# Side-chain swaps in a nanobody against a SiaC family protein

The target is a SiaC family regulatory phosphoprotein domain-containing protein from unclassified Bacteroidota.

Target sequence, possibly a single domain: MENLIYKSTKSTPDINLDATNNLIEISGQSYPEDSTTFYQPVFSWIKEYLTQATSKVNVKFKLVYLNTSSSKCVMTILDMLEDAHAEGKEIVVNWHYDSENDAALESGEDFREDLDLNFNLVED

Starting nanobody, numbered sequentially along the chain: QVQLVESGGGSVQAGGSLRLSCAASGQTSSLKTMGWFRQAPGKEREGVAALRLKWGFTYYADSVKGRFTVSLDNAKNTVYLQMNSLKPEDTALYYCAARTRAYSESIEPSTFAYWGQGTQVTVSA

Predicted complex (target, then binder):
């Protein structure tokens, strides 16, 4: 399947979805006017990829800021990963945050608490 | 185990309102989503609404958007379904359901593990 690569904008993150290297990477800021529309291609790619994945899936988030609608989209992604994990897929999530970004750390803690995943909080 | 008890069903004329309640008891700390389903005679059970308990995110079937509202009272472990502008097509047995897995935004019956006994809602023309 083809990779999905979006370059960040002021209001949207970098997206790097790479099936060959088993990478799902999302970084930057996220507050688009229509989060559902922005993330819909990401949801579709991840859903298809997870049906085919046979190797360890490496997921990286480094999200400096999320508005409420983007947080719902991130939870949707994490829910897909948790479902795949429950079905036997090996998934590692690394949530990166800068040491001075308390909000990013708190978001990662909140997401981790709600999930049965290998979910690591990584201080940069 | 989790037990779900619905209440609030009844008969109402078209255009009316009803509020359903679903009280959850037992090992409720593992629940992630609670939802409402309905089944009319001769039809398949269909999802109506759901609520992600921790985050408060809500999901609705298109047929009820703008008319029905799902809400949570955390202190009572109780989920409500406020049904406004009721139509005869809303006549069905309404079930409360819950699950311990995410399943994203799905309101498909097969993703839910715990079920109530159901409460009848009848909407007359």
């Amino acid at each position: 399947m083809e990779n999905l690569i979006y370059k960040s904008t002021k209001s949207t993150p970098d997206i790097n979805l790479d099936a060959t290297n088993n990478l799902i990477e999302i970084s930057g800021q996220s507050y688009p006017e229509d989060s559902t529309t922005f993330y819909q291609p990401v949801f579709s790619w991840i859903k298809e990829y997870l049906t085919q994945a046979t190797s360890k899936v490496n997921v990286k988030f480094k999200l400096v800021y999320l508005n409420t609608s983007s947080s719902k989209c991130v939870m949707t992604i994490l829910d897909m990963l948790e479902d795949a994990h429950a079905e036997g897929k090996e998934i590692v999530v690394n949530w990166h945050y800068d040491s001075e970004n308390d909000a990013a750390l708190e978001s990662g803690e909140d997401f981790r608490e709600d999930l049965d995943l290998n979910f690591n909080l990584v201080e940069d | 185990q989790v037990q779900l008890v619905e209440s609030g069903g009844g008969s109402v004329q078209a255009g009316g309102s009803l509020r359903l309640s679903c009280a959850a008891s037992g090992q409720t700390s593992s629940l992630k989503t609670m939802g409402w389903f309905r089944q009319a005679p001769g039809k398949e059970r269909e999802g109506v609404a759901a609520l992600r308990l921790k985050w408060g995110f809500t999901y609705y079937a298109d047929s009820v958007k703008g008319r029905f509202t799902v809400s949570l009272d955390n202190a009572k472990n109780t989920v409500y379904l406020q049904m406004n502008s009721l139509k005869p097509e809303d006549t069905a047995l309404y079930y409360c359901a819950a699950r311990t897995r995410a399943y994203s935004e799905s309101i498909e019956p097969s993703t839910f593990a715990y079920w109530g006994q159901g409460t009848q809602v009848t909407v007359s023309a």

Every structure and outcome here is computed rather than measured.

## Trial 1: R101K

R101K leaves the nanobody a weaker predicted binder. In CDR3, Arg101 only grazes the target's Asp83 and Ala86, yet the lysine variant cannot be placed reliably. The charge is preserved, and such faint contacts do not explain the loss.

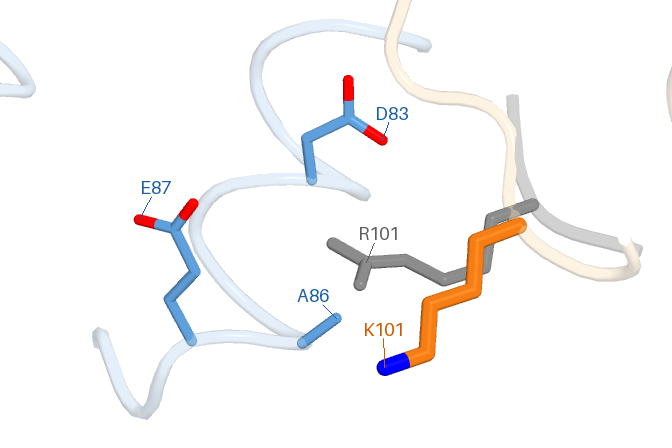
R101K near target Asp83, Ala86 and Glu87, with the old side chain gray, the new one orange and target residues blue. Here and below, any dashes link polar atoms that lie close in one sampled model; only those that persist from model to model count as bonds in the text.

## Trial 2: R52H/R101K

If R52H/R101K is made, binding is expected to be poorer. Arg52 in CDR2 forms salt bridges with target Asp79 and Asp114, which a shorter, mostly neutral histidine probably cannot maintain. No dependable complex emerges, though R101K alone already has that effect.

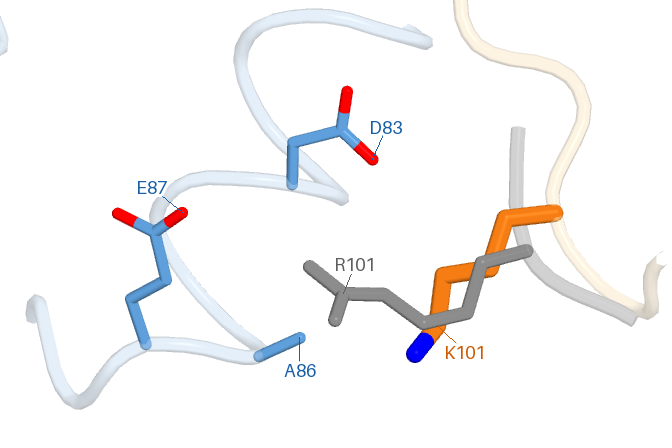
R101K near target Asp83, Ala86 and Glu87, with the variant laid onto the parent's pose.

## Trial 3: R52Y/W55Y

Predicted engagement of the target wanes with R52Y/W55Y. Arg52 loses its charge, and CDR2 also gives up Trp55, which rests against target Met75, Asp110 and Phe111 and hydrogen-bonds to Asp114. The variant's placement is uncertain, and either swap could be responsible.

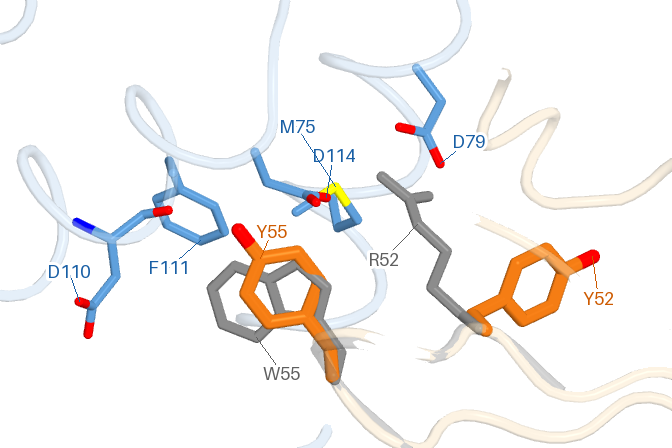
R52Y/W55Y laid onto the parent's pose, near target Met75, Asp79, Asp110, Phe111 and Asp114.

## Trial 4: F57W/A102F

The F57W/A102F variant seems, as modelled, to bind less strongly than the parent sequence. Phe57 in CDR2 lies against target Lys72 and Met75, and Ala102 in CDR3 against Asp79. Both replacements are bulkier, so crowding may be why no convincing arrangement is found.

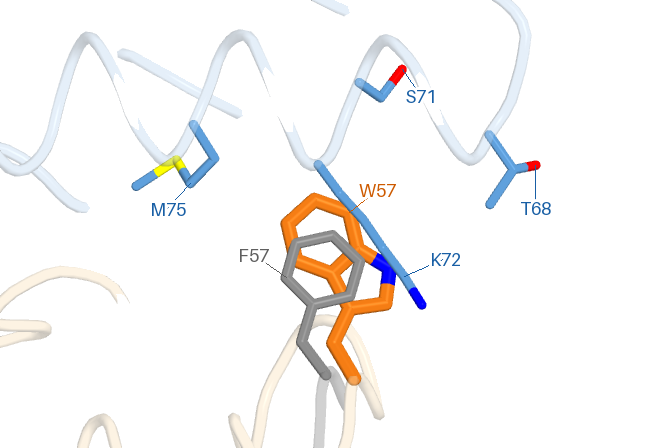
F57W near target Thr68, Ser71, Lys72 and Met75.

## Trial 5: K54E/S104R

The computed call for K54E/S104R is a loss. Lys54 in CDR2 pairs with target Glu113, hydrogen-bonds to the Asp110 backbone and touches Asp114, so a glutamate here may be repelled. In CDR3, arginine may fit poorly where the small Ser104 meets target Asp79. The variant has no trustworthy pose, and the two effects cannot be separated.

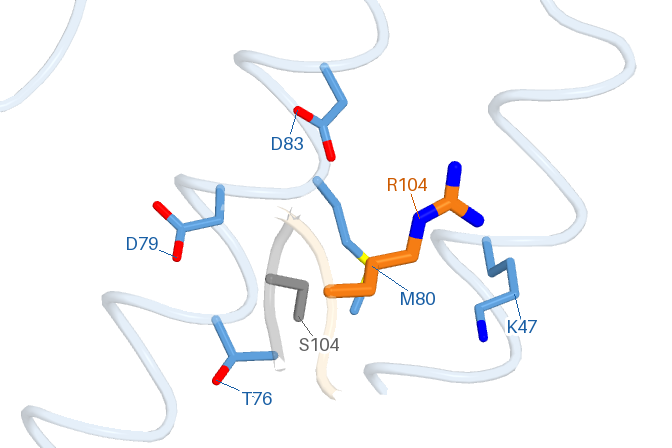
S104R laid onto the parent's pose, near target Lys47, Thr76, Asp79, Met80 and Asp83.

## Trial 6: A102L

A102L makes the nanobody a weaker binder in the prediction. Alanine's methyl group fits against target Asp79, whereas leucine leaves the binding mode unresolved. This lone swap suggests there is little spare room against that helix.

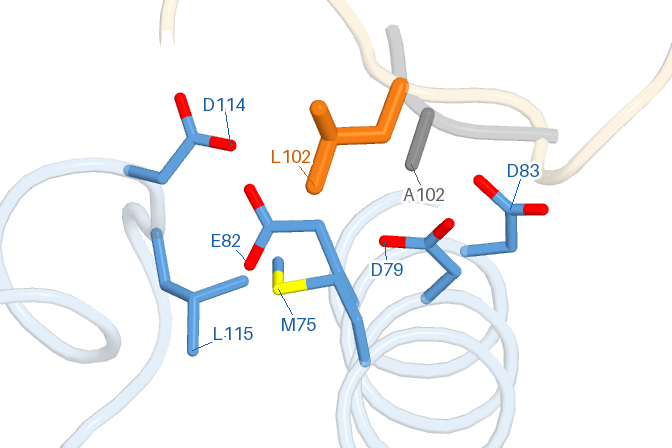
A102L among target Met75, Asp79, Glu82 and Asp83.

## Trial 7: K54G

With K54G, binding is predicted to be better. Glycine gives up lysine's bonds to target Glu113 and Asp110 and only brushes Asp114, and the nanobody shifts. Lys32 in CDR1 trades its hydrogen bond to the target's Asp114 backbone for a salt bridge with Asp116. Binder Trp55 leaves target Asp110 and gains Leu78 and Asp79, while binder Arg52 loses its bridge to Asp114.

Removing a long side chain may let the loop settle more comfortably, outweighing the lost bonds. This variant becomes the parent sequence.

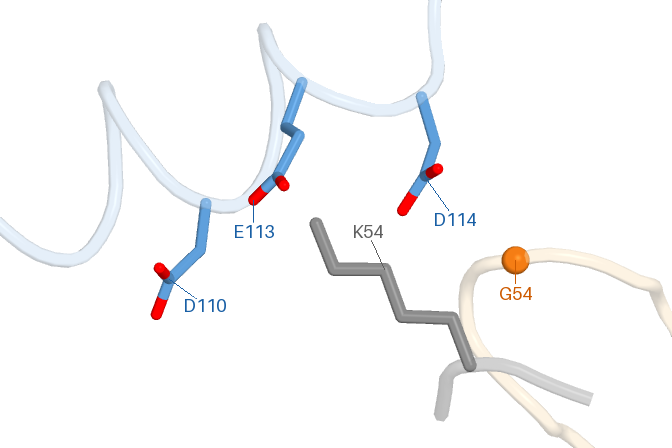
K54G near target Asp110, Glu113 and Asp114.

## Trial 8: R101K/T111E

Modelled engagement intensifies with R101K/T111E. In CDR3, Lys101 skims target Asp83 as arginine did, and neither threonine nor glutamate at position 111 holds a lasting contact. Binder Trp55 loses touch with target Phe111. None of this explains the gain. R101K was unfavorable alone, but both its partner swap and its background now differ. Both swaps carry forward.

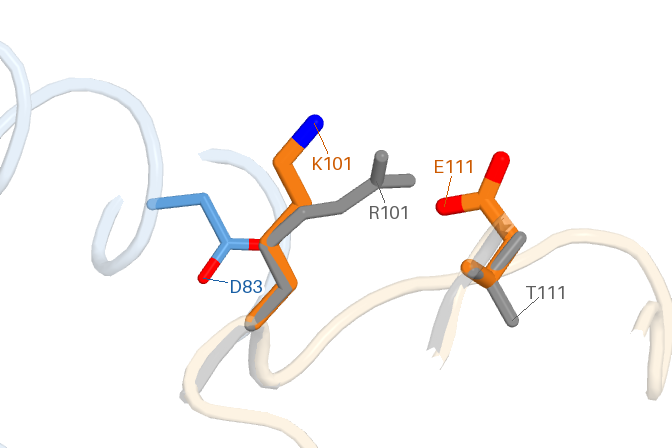
R101K/T111E with target Asp83.

## Trial 9: G54S/A102G/Y103F

The G54S/A102G/Y103F variant is predicted to bind far less strongly than the parent sequence. Binder Ala102 and Tyr103 both lie against target Asp79 and hydrogen-bond through their backbones to Asp83, and the tyrosine also covers Thr76 and Met80. The variant has no reliable placement. Gly102 may loosen CDR3, Phe103 lacks the hydroxyl, and Ser54 may restrict CDR2, but no single cause is isolated.

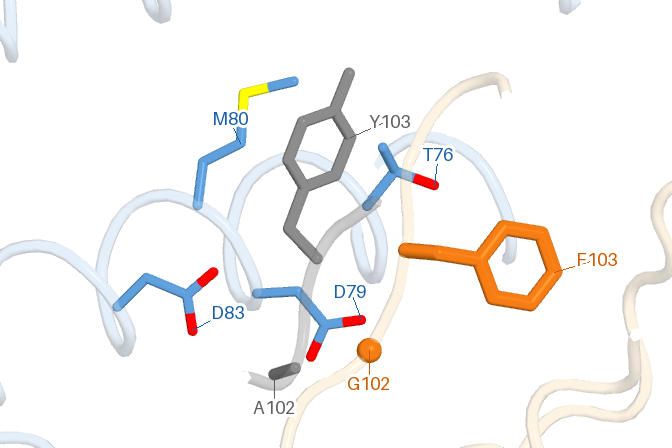
A102G/Y103F near target Thr76, Asp79, Met80 and Asp83.

## Trial 10: T33S/W55I

The prediction for T33S/W55I is a gain. Position 33 in CDR1 has no stable contact before or after. Ile55 keeps target Met75 and meets Asp110 and Phe111, giving up tryptophan's contacts with Leu78, Asp79, Asp114 and Leu115. Binder Lys32 regains the target's Asp114 backbone, binder Phe57 reaches Ser71, and the backbone of binder Thr58 bonds to Lys72.

A compact hydrophobic side chain may seat CDR2 better, although T33S could contribute. Both swaps join the parent sequence.

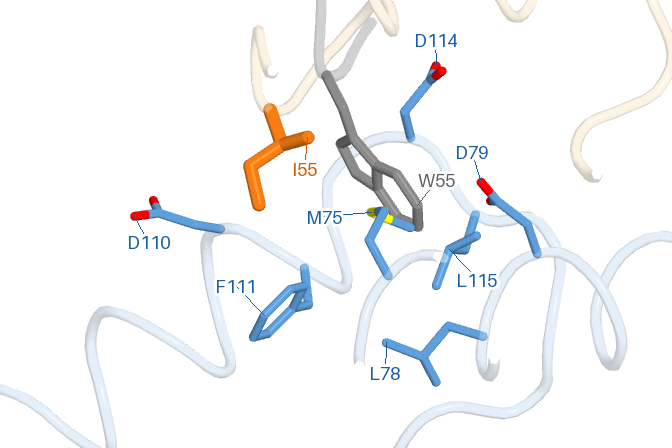
W55I among target Met75, Leu78, Asp110, Phe111 and Asp114.

## Trial 11: S104G/E105D/S106F

S104G/E105D/S106F leaves predicted binding about equally good. Shortening Glu105 in CDR3 removes its salt bridge to target Lys47, and binder Tyr103 also loses that lysine. Phe106 newly grazes target Asp79, while position 104 has no steady contact either way. The bridge may be dispensable, or its loss offset. The parent sequence stays.

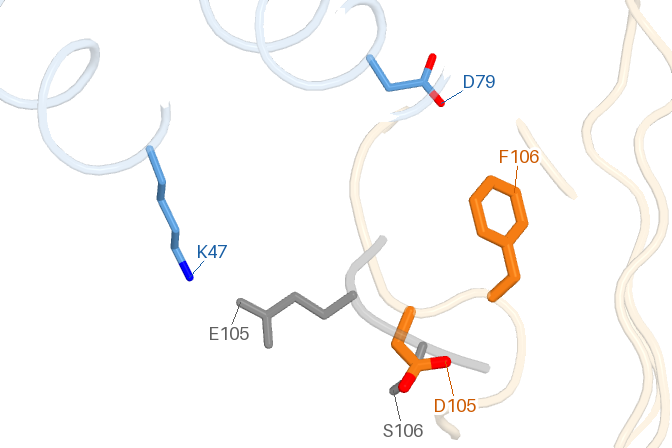
E105D/S106F near target Lys47 and Asp79.

## Trial 12: S106F/F112Y

If S106F/F112Y is made, computed binding is poorer. Neither CDR3 position holds onto the target before or after. A hydrogen bond to target Asp114 is lost from binder Lys32, and another forms from the backbone of binder Ile55. An indirect effect on loop shape is possible, but the contacts give no clear cause.

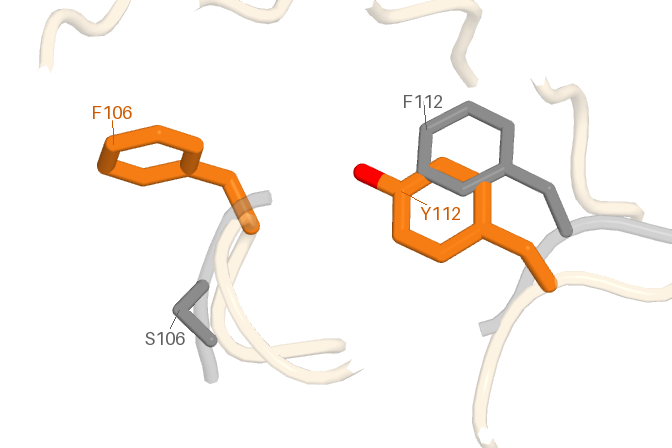
S106F/F112Y, with no target residue close enough to draw.

## Trial 13: F57Y/E105S

Predicted engagement wanes sharply with F57Y/E105S. Tyr57 keeps target Ser71, Lys72 and Met75 and adds Phe111, while Ser105 exchanges the Lys47 salt bridge for contact with target Phe43. Binder Tyr103 loses target Asp79, and the Asp114 hydrogen bonds switch as in trial 12. Burying a hydroxyl at position 57 may be costly, but E105S could share the blame.

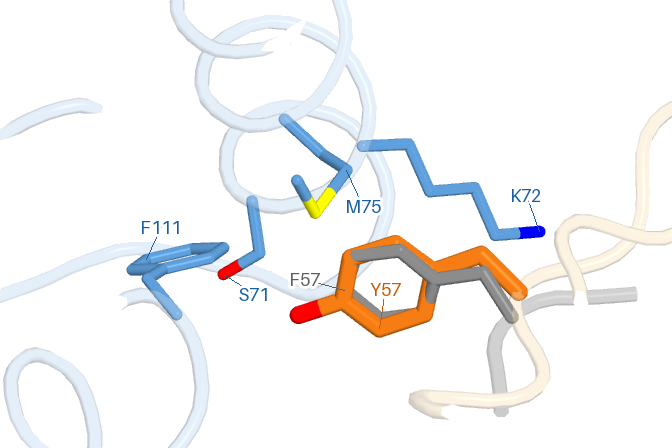
F57Y near target Ser71, Lys72, Met75 and Phe111.

## Trial 14: Y103H

In the model, Y103H seems to bind less strongly than the parent sequence. Tyr103 spans target Lys47, Thr76, Asp79 and Met80, with hydrogen bonds to Lys47 and Asp83, whereas histidine scarcely reaches Thr76. Binder Ala102 moves from target Glu82 to Met80, and binder Arg52 gains Met75. The salt bridge to target Lys47 disappears, and the Asp114 bonds switch again. The smaller, more polar ring probably cannot cover this helical surface.

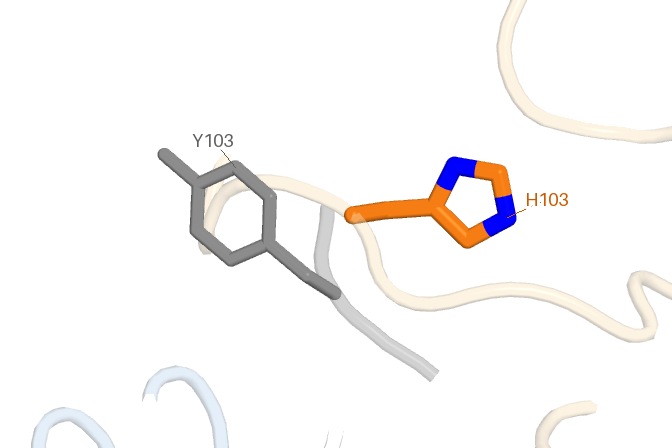
Y103H with the old binder laid onto the new pose and no target residue close enough to draw.

## Trial 15: S104G/I107L/F112Y

The computed call for S104G/I107L/F112Y is a gain. None of these CDR3 residues makes persistent target contact, before or after. Binder Arg52 gains target Met75, and binder Glu105 loses its bridge to Lys47. The benefit may come from loop shape, which the contacts cannot confirm. Only I107L is previously untried, but it is not isolated. All three swaps are kept.

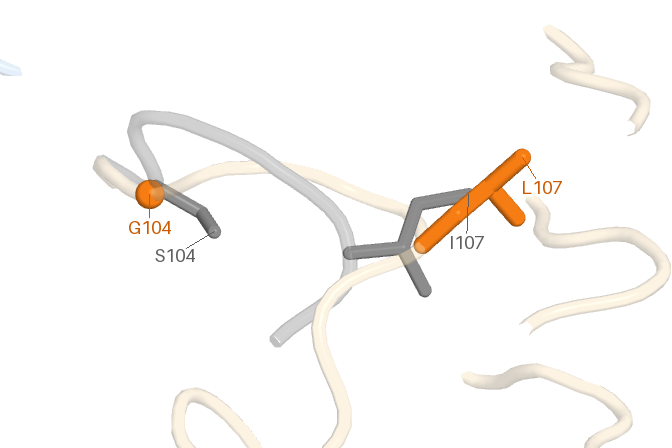
S104G/I107L, with no target residue close enough to draw.

## The final design and what the target wants

The best design carries T33S/K54G/W55I/R101K/S104G/I107L/T111E/F112Y. It is predicted to bind far better than the start, with a confidently modelled interface.

Final sequence: QVQLVESGGGSVQAGGSLRLSCAASGQTSSLKSMGWFRQAPGKEREGVAALRLGIGFTYYADSVKGRFTVSLDNAKNTVYLQMNSLKPEDTALYYCAARTKAYGESLEPSEYAYWGQGTQVTVSA

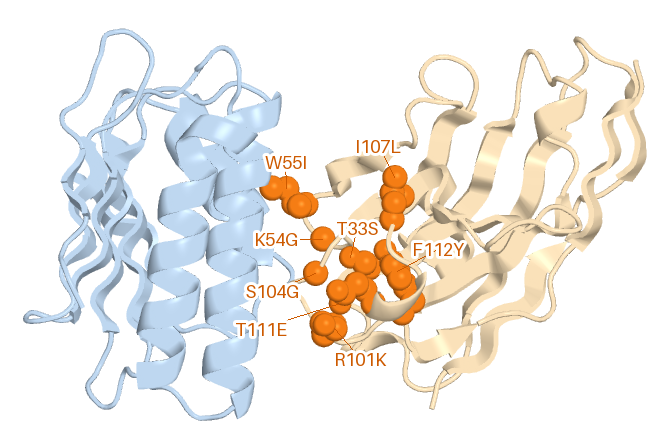
The final complex, with the target pale blue, the binder pale orange and side chains that differ from the start as orange spheres.

The predictions favor positive charges facing the target's acidic residues: binder Lys32 against Glu82, and binder Arg52 against Asp79 and Asp114. They favor hydrophobic side chains, here Ile55 and Phe57, over target Met75 and Phe111, with binder Thr58 and Tyr59 meeting target Lys72. In CDR3, a small Ala102 and a broad aromatic Tyr103 cover the helix around target Asp79, and both bond through their backbones to Asp83.

Glycine is preferred to lysine at binder position 54, so a salt bridge is not always worth keeping, and swaps without direct contacts can also help. The clearest things to avoid are bulk at 102 and histidine at 103. Combined swaps argue more tentatively against replacing Arg52, placing an acid at 54, or enlarging Phe57.